The target is a DUF424 family protein from Candidatus Nanopusillus sp.

Target sequence: MRAYINIYESLQGKIITLCDEELLGRTIKQSDMKYNIGEFYKGELVNLSKVDKEFFEDVSSIHAIGKNVIKRLLDIGIINREDLNKVRYIGDVPILLIFYV

Starting nanobody, numbered sequentially along the chain: QVQLVESGGGLVQAGGSLTLSCVASGRTARLFAMGWFRQAPGKEREFVAAIVLLSDVTNYADSVKGRFTISRDDAKNTVYLQMNSLKPEETAVYYCAAAVYPGGYDRPGAYAYWGQGTQVTVSS

The predicted pose of the binder on its target:
């Protein structure tokens, strides 16, 4: 299973974005709201099986869009079941934003 | 944080082959890509090859395509450069480099960590 991963540096640590392969470039809609999944999520297409917990050392925030990236974060223990309550949907697309101190 | 140590350089005759190794140590789990550059005396550092560690996608300079192969061994944190059909003009110091960000692998500025280099000399 593949996904786009990007990394931005901040004063608090890394900002890591993850986006399911099929979602990059889409405009997703709910009611009057449109959201284009664009350059913020564009990075390198990677195999999610190679993305392990240690990749997220010193992370300041995680921006995940799509079922597969969220499942991977759960599987490797970066998020837990309680964090799934923070998932929001635009249409049928799940979005998870996590900020650390 | 990350140290890179190259090995495998030496003297080889034109048409010959050589394998370079780069061992990464330290906080290597966060590395996104590793690459090879080379620098001949009086010239700028030149891109040779790169591999994305999270996908095994490879990139090569046009001048080495078909003759050089970059590969890696996750178990040993090691990246290899197999160089075949070597030419005298490929005499240079070869540097291993590691990136923590995606993209721009053909540019030295994309790489945060560098090895000290290994000399490759190709005699005619």
């Amino acid at each position: 299973m593949r996904a786009y991963i990007n990394i931005y540096e901040s004063l608090q640590g890394k900002i890591i974005t993850l986006c399911d392969e099929e979602l990059l470039g889409r405009t997703i809609k709910q009611s009057d709201m449109k959201y284009n999944i664009g350059e913020f999520y564009k990075g390198e297409l990677v195999n999610l099986s190679k993305v392990d917990k240690e990749f997220f050392e010193d992370v300041s925030s995680i921006h995940a869009i799509g079922k597969n990236v969220i499942k991977r974060l759960l599987d490797i223990g970066i998020i837990n079941r309680e964090d799934l309550n923070k998932v929001r949907y635009i249409g049928d697309v799940p979005i998870l934003l996590i900020f650390y101190v | 944080q990350v140290q890179l140590v190259e090995s495998g350089g030496g003297l080889v005759q034109a048409g010959g082959s050589l394998t370079l190794s780069c061992v990464a140590s330290g906080r290597t789990a966060r590395l996104f890509a590793m690459g090879w550059f080379r620098q001949a005396p009086g010239k700028e550092r030149e891109f040779v090859a790169a591999i994305v560690l999270l996908s095994d996608v490879t990139n090569y300079a046009d001048s080495v395509k078909g003759r050089f192969t970059i590969s890696r061994d996750d178990a040993k944190n090691t990246v290899y450069l197999q160089m075949n059909s070597l030419k005298p003009e490929e005499t240079a110091v070869y540097y291993c480099a590691a990136a923590v960000y995606p993209g721009g692998y053909d540019r030295p500025g994309a790489y945060a960590y560098w090895g000290q280099g290994t000399q490759v000399t190709v005699s005619s």

All structures and outcomes here are computed rather than measured, with changes in binding judged by how a structure prediction model scores each variant's interface.

What does Tyr101Ile do in the nanobody's CDR3?

Prediction: It scores below the starting design, our first incumbent. Tyr101 rests against the target's Ile7 and hydrogen bonds to its Glu9. Isoleucine is shorter, branches close to the backbone and has no hydroxyl, so it may fit this strand surface poorly. The model cannot place the variant reliably, leaving its new contacts unknown.

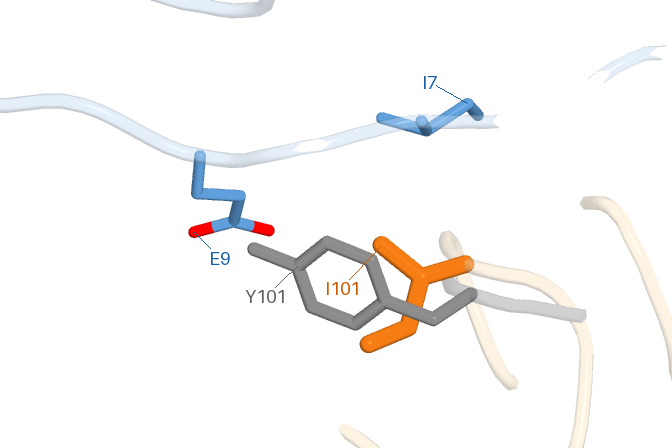
Tyr101Ile beside target Ile7 and Glu9, with the old side chain gray, the new one orange and target residues blue. Only one of the repeated predictions is pictured each time, with dashes for its possible hydrogen bonds; the text follows the consensus of the predictions, so the two can differ.

How does Gly103Ile/Tyr105Phe fare in the same loop?

Prediction: The pair scores far below the incumbent. Gly103 only grazes the target's Glu44, while Tyr105 packs against that glutamate and hydrogen bonds to it. Phenylalanine gives up the hydroxyl, and isoleucine adds bulk where there was no side chain. Either could be responsible, and no dependable pose emerges.

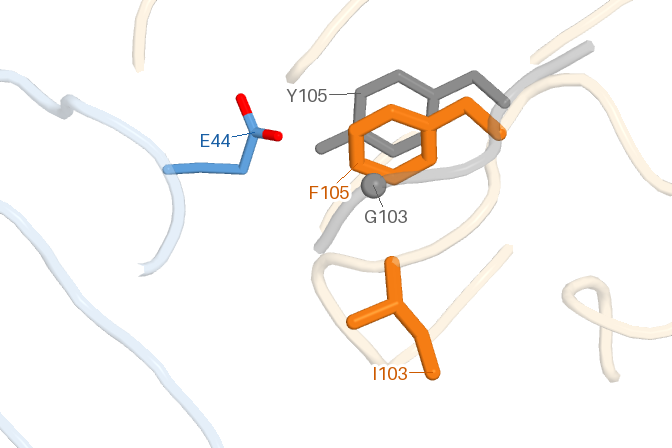
Gly103Ile/Tyr105Phe with target Glu44.

What about Pro102Ile, also in CDR3?

Prediction: This variant falls far below the incumbent. Pro102 lies against the target's Asn6, Gly43 and Glu44. The new binding mode is uncertain, but proline's compact ring restrains the backbone and may hold the loop in a shape that isoleucine does not support.

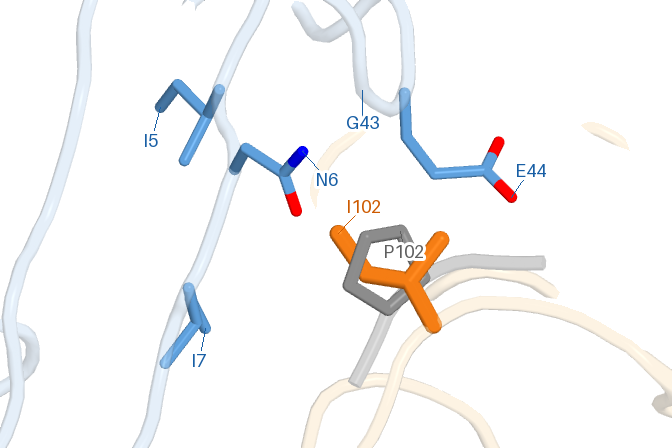
Pro102Ile among target Ile5, Asn6, Ile7, Gly43 and Glu44.

What happens with Tyr101Trp in CDR3?

Prediction: Tryptophan scores far below the incumbent. It keeps an aromatic surface, but its double ring is wider than tyrosine's and donates hydrogen bonds from a different position. It may be too bulky for the spot by the target's Ile7 and Glu9, though the complex is too uncertain to show that.

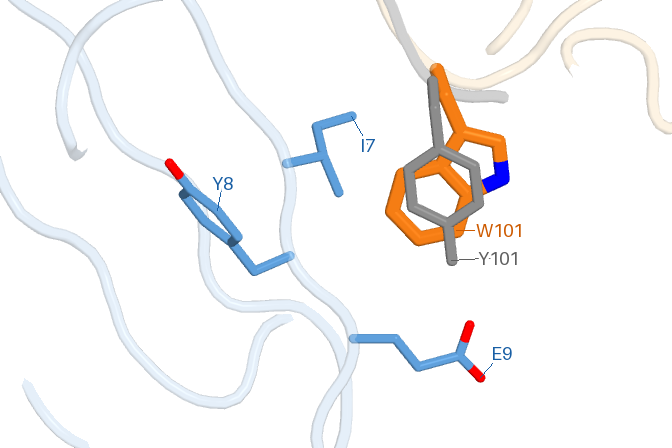
Tyr101Trp next to target Ile7, Tyr8 and Glu9.

Moving to CDR1, how does Ala29Ser/Arg30Ser compare?

Prediction: The double substitution comes in below the incumbent. Ala29 packs against Glu54 on a target helix, and Arg30 sits near the target's Lys14, another positive charge. Serine removes that potential repulsion, but the pair also sheds a long side chain and makes a small nonpolar contact polar. Without a trustworthy pose, the cause stays open.

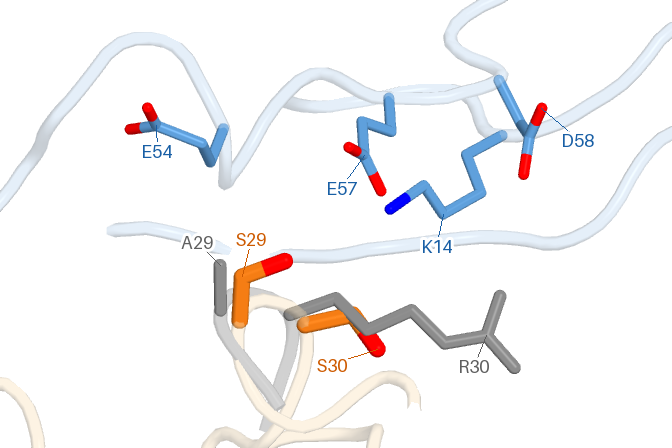
Ala29Ser/Arg30Ser with target Lys14, Glu54, Glu57 and Asp58.

What is the effect of Arg27Lys in CDR1?

Prediction: It scores about level with the incumbent, which stays. Arg27 forms salt bridges with Glu57 and Asp58 in a target loop, whereas lysine only brushes Glu57. Meanwhile the binder's Arg30 picks up a salt bridge to Asp58, which may make up for the loss.

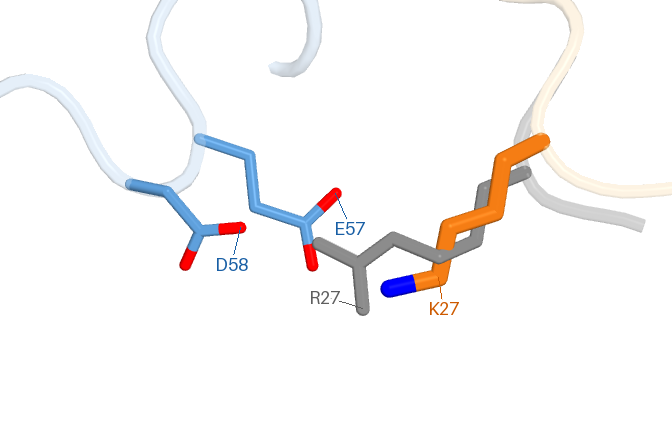
Arg27Lys facing target Glu57 and Asp58.

Where does Leu54Gln/Tyr101Phe, spanning CDR2 and CDR3, land?

Prediction: Far below the incumbent. Leu54 nestles against the target's Val46, Lys50 and Phe55, and its backbone hydrogen bonds to that of target Asn47. Glutamine brings a polar amide to this largely greasy patch, while phenylalanine removes the hydroxyl that reaches target Glu9. The pose is unreliable, and this round cannot separate the two effects.

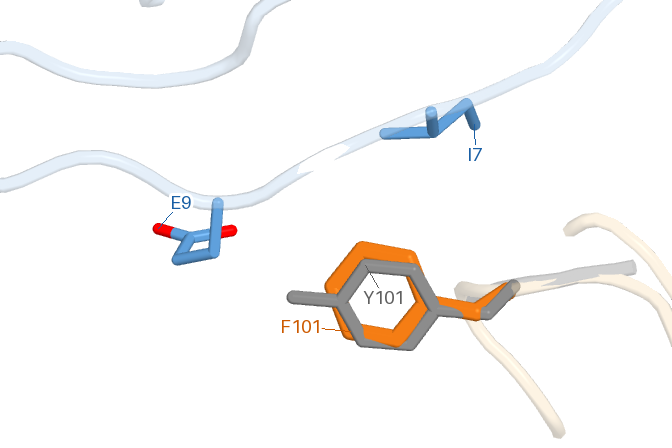
Tyr101Phe with target Ile7 and Glu9, the variant laid onto the earlier design's pose.

How about Leu53Tyr/Ser55Ile in CDR2?

Prediction: Together they score far below the incumbent. Leu53 has only a glancing contact with the target's Lys50, and Ser55 skims Leu45, Val46, Asn47 and Lys50. Both replacements are larger and could crowd the loop's approach to the target strand, although the model settles on no clear arrangement.

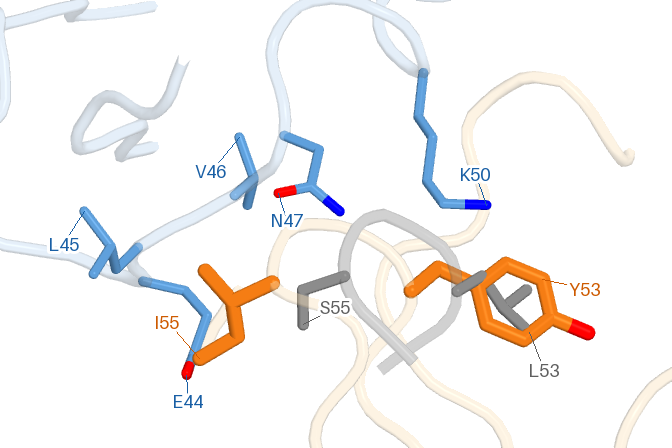
Leu53Tyr/Ser55Ile near target residues Glu44 to Asn47 and Lys50, overlaid on the earlier design's pose.

What does Phe32Met bring to CDR1?

Prediction: It scores above the incumbent and takes its place. Methionine packs against the same target residues as phenylalanine, namely Ile7, Glu44 and Phe55, while the binder's Pro102 loses its contact with target Asn6. The contacts alone do not explain the gain. A flexible hydrophobic chain may simply settle between these strand and helix residues more easily than a rigid ring.

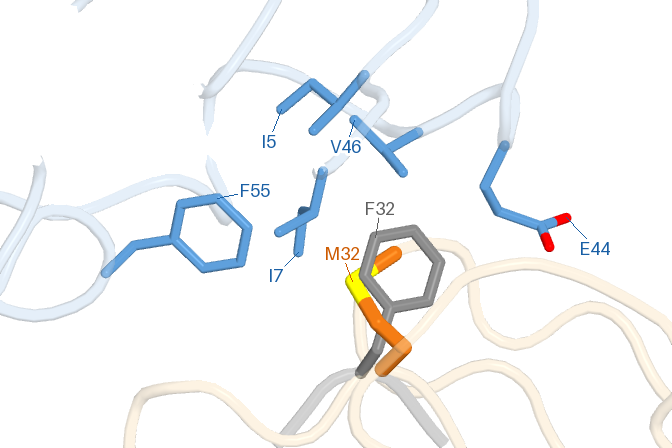
Phe32Met among target Ile5, Ile7, Glu44, Val46 and Phe55.

With Met32 carried forward, how does Ser55Asn do in CDR2?

Prediction: The result is far below the incumbent, with no reliable placement on the target. Serine only lightly touches the target's Leu45 to Asn47 stretch and Lys50. Asparagine is also polar, but larger. Both this variant and the earlier pair containing Ile55 lose ground, suggesting that the position has little room to spare.

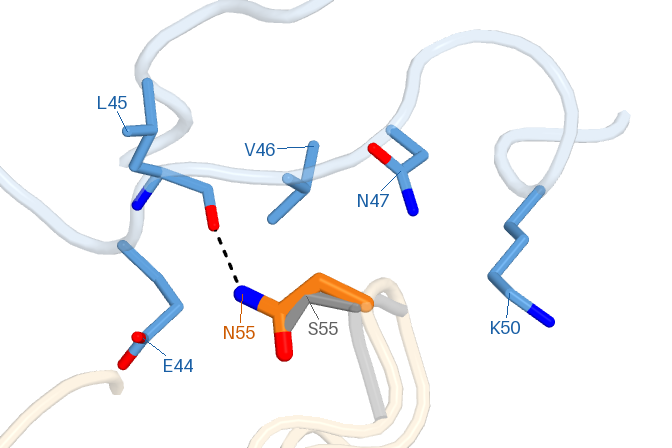
Ser55Asn alongside target Glu44, Leu45, Val46, Asn47 and Lys50.

What comes of Val52Arg/Pro108Ala, in CDR2 and CDR3?

Prediction: This pair scores far above the incumbent and replaces it. Arg52 packs against the target's Glu44, as valine did. A positive charge could suit that acidic neighbor, but no salt bridge appears. Position 108 has no consistent target contact before or after, so any effect of alanine is probably indirect, perhaps through loop shape. Neither substitution can take the credit alone.

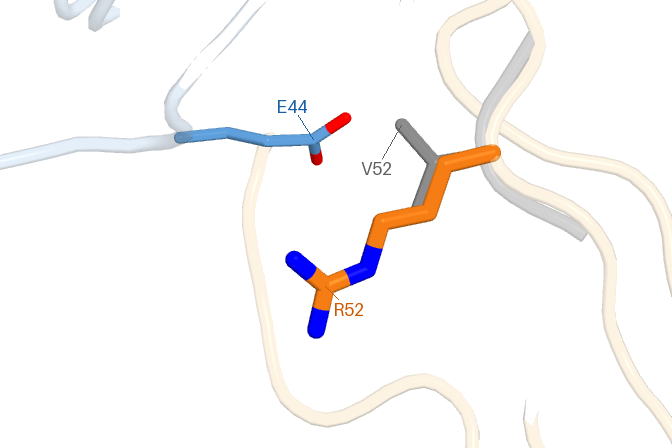
Val52Arg beside target Glu44.

On this new background, what does Ala29Val/Arg30Ile do in CDR1?

Prediction: It drops far below the incumbent. Valine keeps alanine's contact with the target's Glu54. Arg30 packs against target Lys14 despite their like charges, and isoleucine scarcely reaches it. Lost packing or two branched side chains straining the loop could be the cost. As in the serine round, removing the charge at position 30 yields no net benefit.

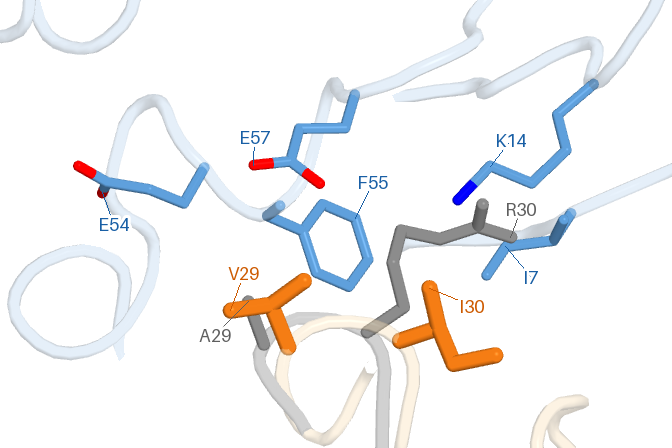
Ala29Val/Arg30Ile with target Ile7, Lys14, Glu54, Phe55 and Glu57.

How does Arg52Gly/Tyr101Leu, in CDR2 and CDR3, compare?

Prediction: The two designs score about the same, and the incumbent remains. Glycine keeps only a faint contact with the target's Glu44, but the binder's Ser55 gains a hydrogen bond to it, and Pro102 again packs on target Asn6. Leu101 lies against target Ile7 and Glu9 without tyrosine's hydrogen bond. The new contacts may offset the losses, and Arg52 appears dispensable in this combination.

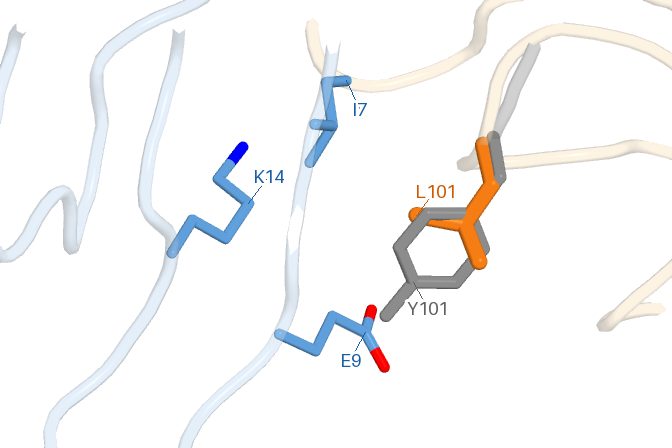
Tyr101Leu with target Ile7, Glu9 and Lys14.

What changes with Arg30Lys in CDR1?

Prediction: The score is essentially unchanged, so the incumbent keeps arginine. Lysine stays near the target's Lys14 but no longer packs against it. Instead it packs on target Glu57, hydrogen bonds to that residue's backbone and forms a salt bridge with Asp58. Either long, positive side chain seems able to find partners here.

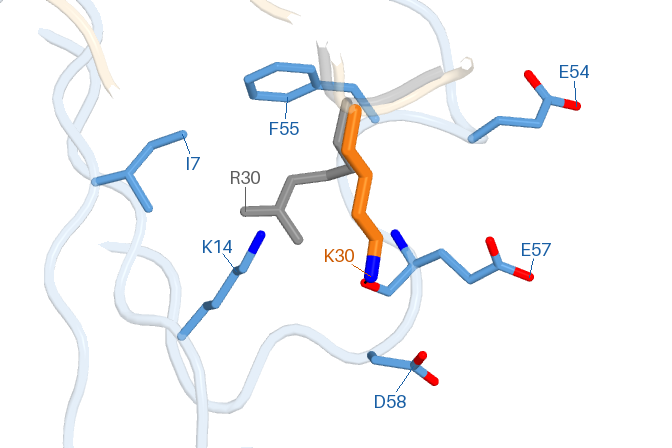
Arg30Lys among target Ile7, Lys14, Glu54, Phe55, Glu57 and Asp58.

What does Tyr101Phe do on its own in CDR3?

Prediction: It scores on a par with the incumbent and is not adopted. The ring still packs against the target's Ile7, and losing the hydrogen bond to Glu9 carries no evident cost. Suitably shaped hydrophobic packing thus seems to matter more than the hydroxyl. This also points to Leu54Gln as the likelier problem in the earlier pair, although the background has changed since then.

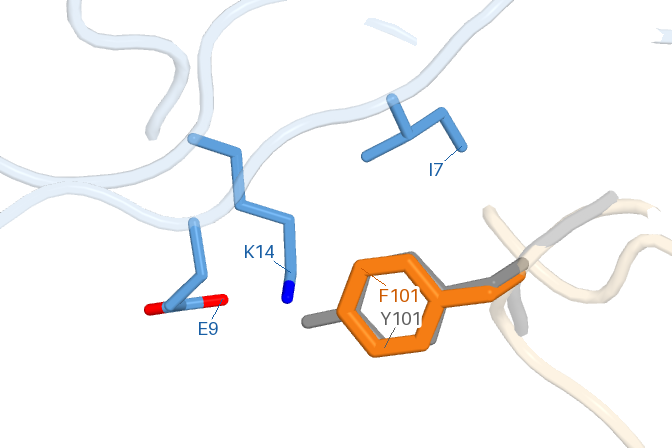
Tyr101Phe beside target Ile7, Glu9 and Lys14.

How does Leu54Trp/Tyr105Asp fare across CDR2 and CDR3?

Prediction: It scores far below the incumbent. Tryptophan may overfill leucine's place against the target's Val46, Lys50 and Phe55. Aspartate replaces a ring that packs and hydrogen bonds against target Glu44 with a charge that could repel it. The predicted complex is too uncertain to apportion the loss.

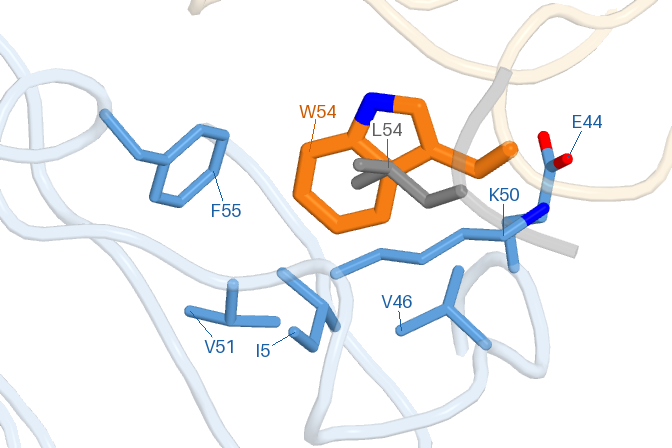
Leu54Trp amid target Ile5, Glu44, Val46, Lys50, Val51 and Phe55.

The best design overall carries Phe32Met/Val52Arg/Pro108Ala. It scores far above the starting nanobody, and its interface is predicted with confidence.

Final sequence: QVQLVESGGGLVQAGGSLTLSCVASGRTARLMAMGWFRQAPGKEREFVAAIRLLSDVTNYADSVKGRFTISRDDAKNTVYLQMNSLKPEETAVYYCAAAVYPGGYDRAGAYAYWGQGTQVTVSS

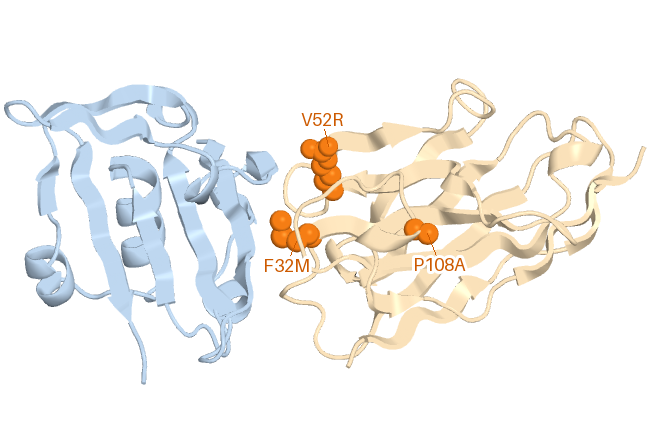
The final complex, with the target pale blue, the binder pale orange and side chains that differ from the start shown as orange spheres.

For this target, the predictions favor moderately sized hydrophobic side chains at the center of the interface. Binder Met32, which packs on target Glu44 and Phe55 in the final design, is preferred to phenylalanine. Binder Leu54 covers target Val46, Lys50 and Phe55 and pairs its backbone with Asn47. At binder position 101, against target Ile7, tyrosine and phenylalanine both serve, as does leucine alongside Gly52. Isoleucine and tryptophan fared poorly there in the starting background.

Around the target's Glu44, the predictions favor keeping binder Pro102 and the hydrogen-bonding Tyr105, with Arg52 and Ala108 supported as a pair. At the edges, they favor arginine or lysine at binder positions 27 and 30, near the target's acidic Glu57 and Asp58. Binder Asp56 forms a salt bridge with target Lys50, though it was never varied.

The clearest things to avoid are enlarging binder Ser55 and exchanging Pro102 for isoleucine. Replacing binder Ala29 and Arg30 together is also disfavored, as is every variant that alters Gly103, Leu53, Leu54 or Tyr105, though that evidence comes only from paired substitutions.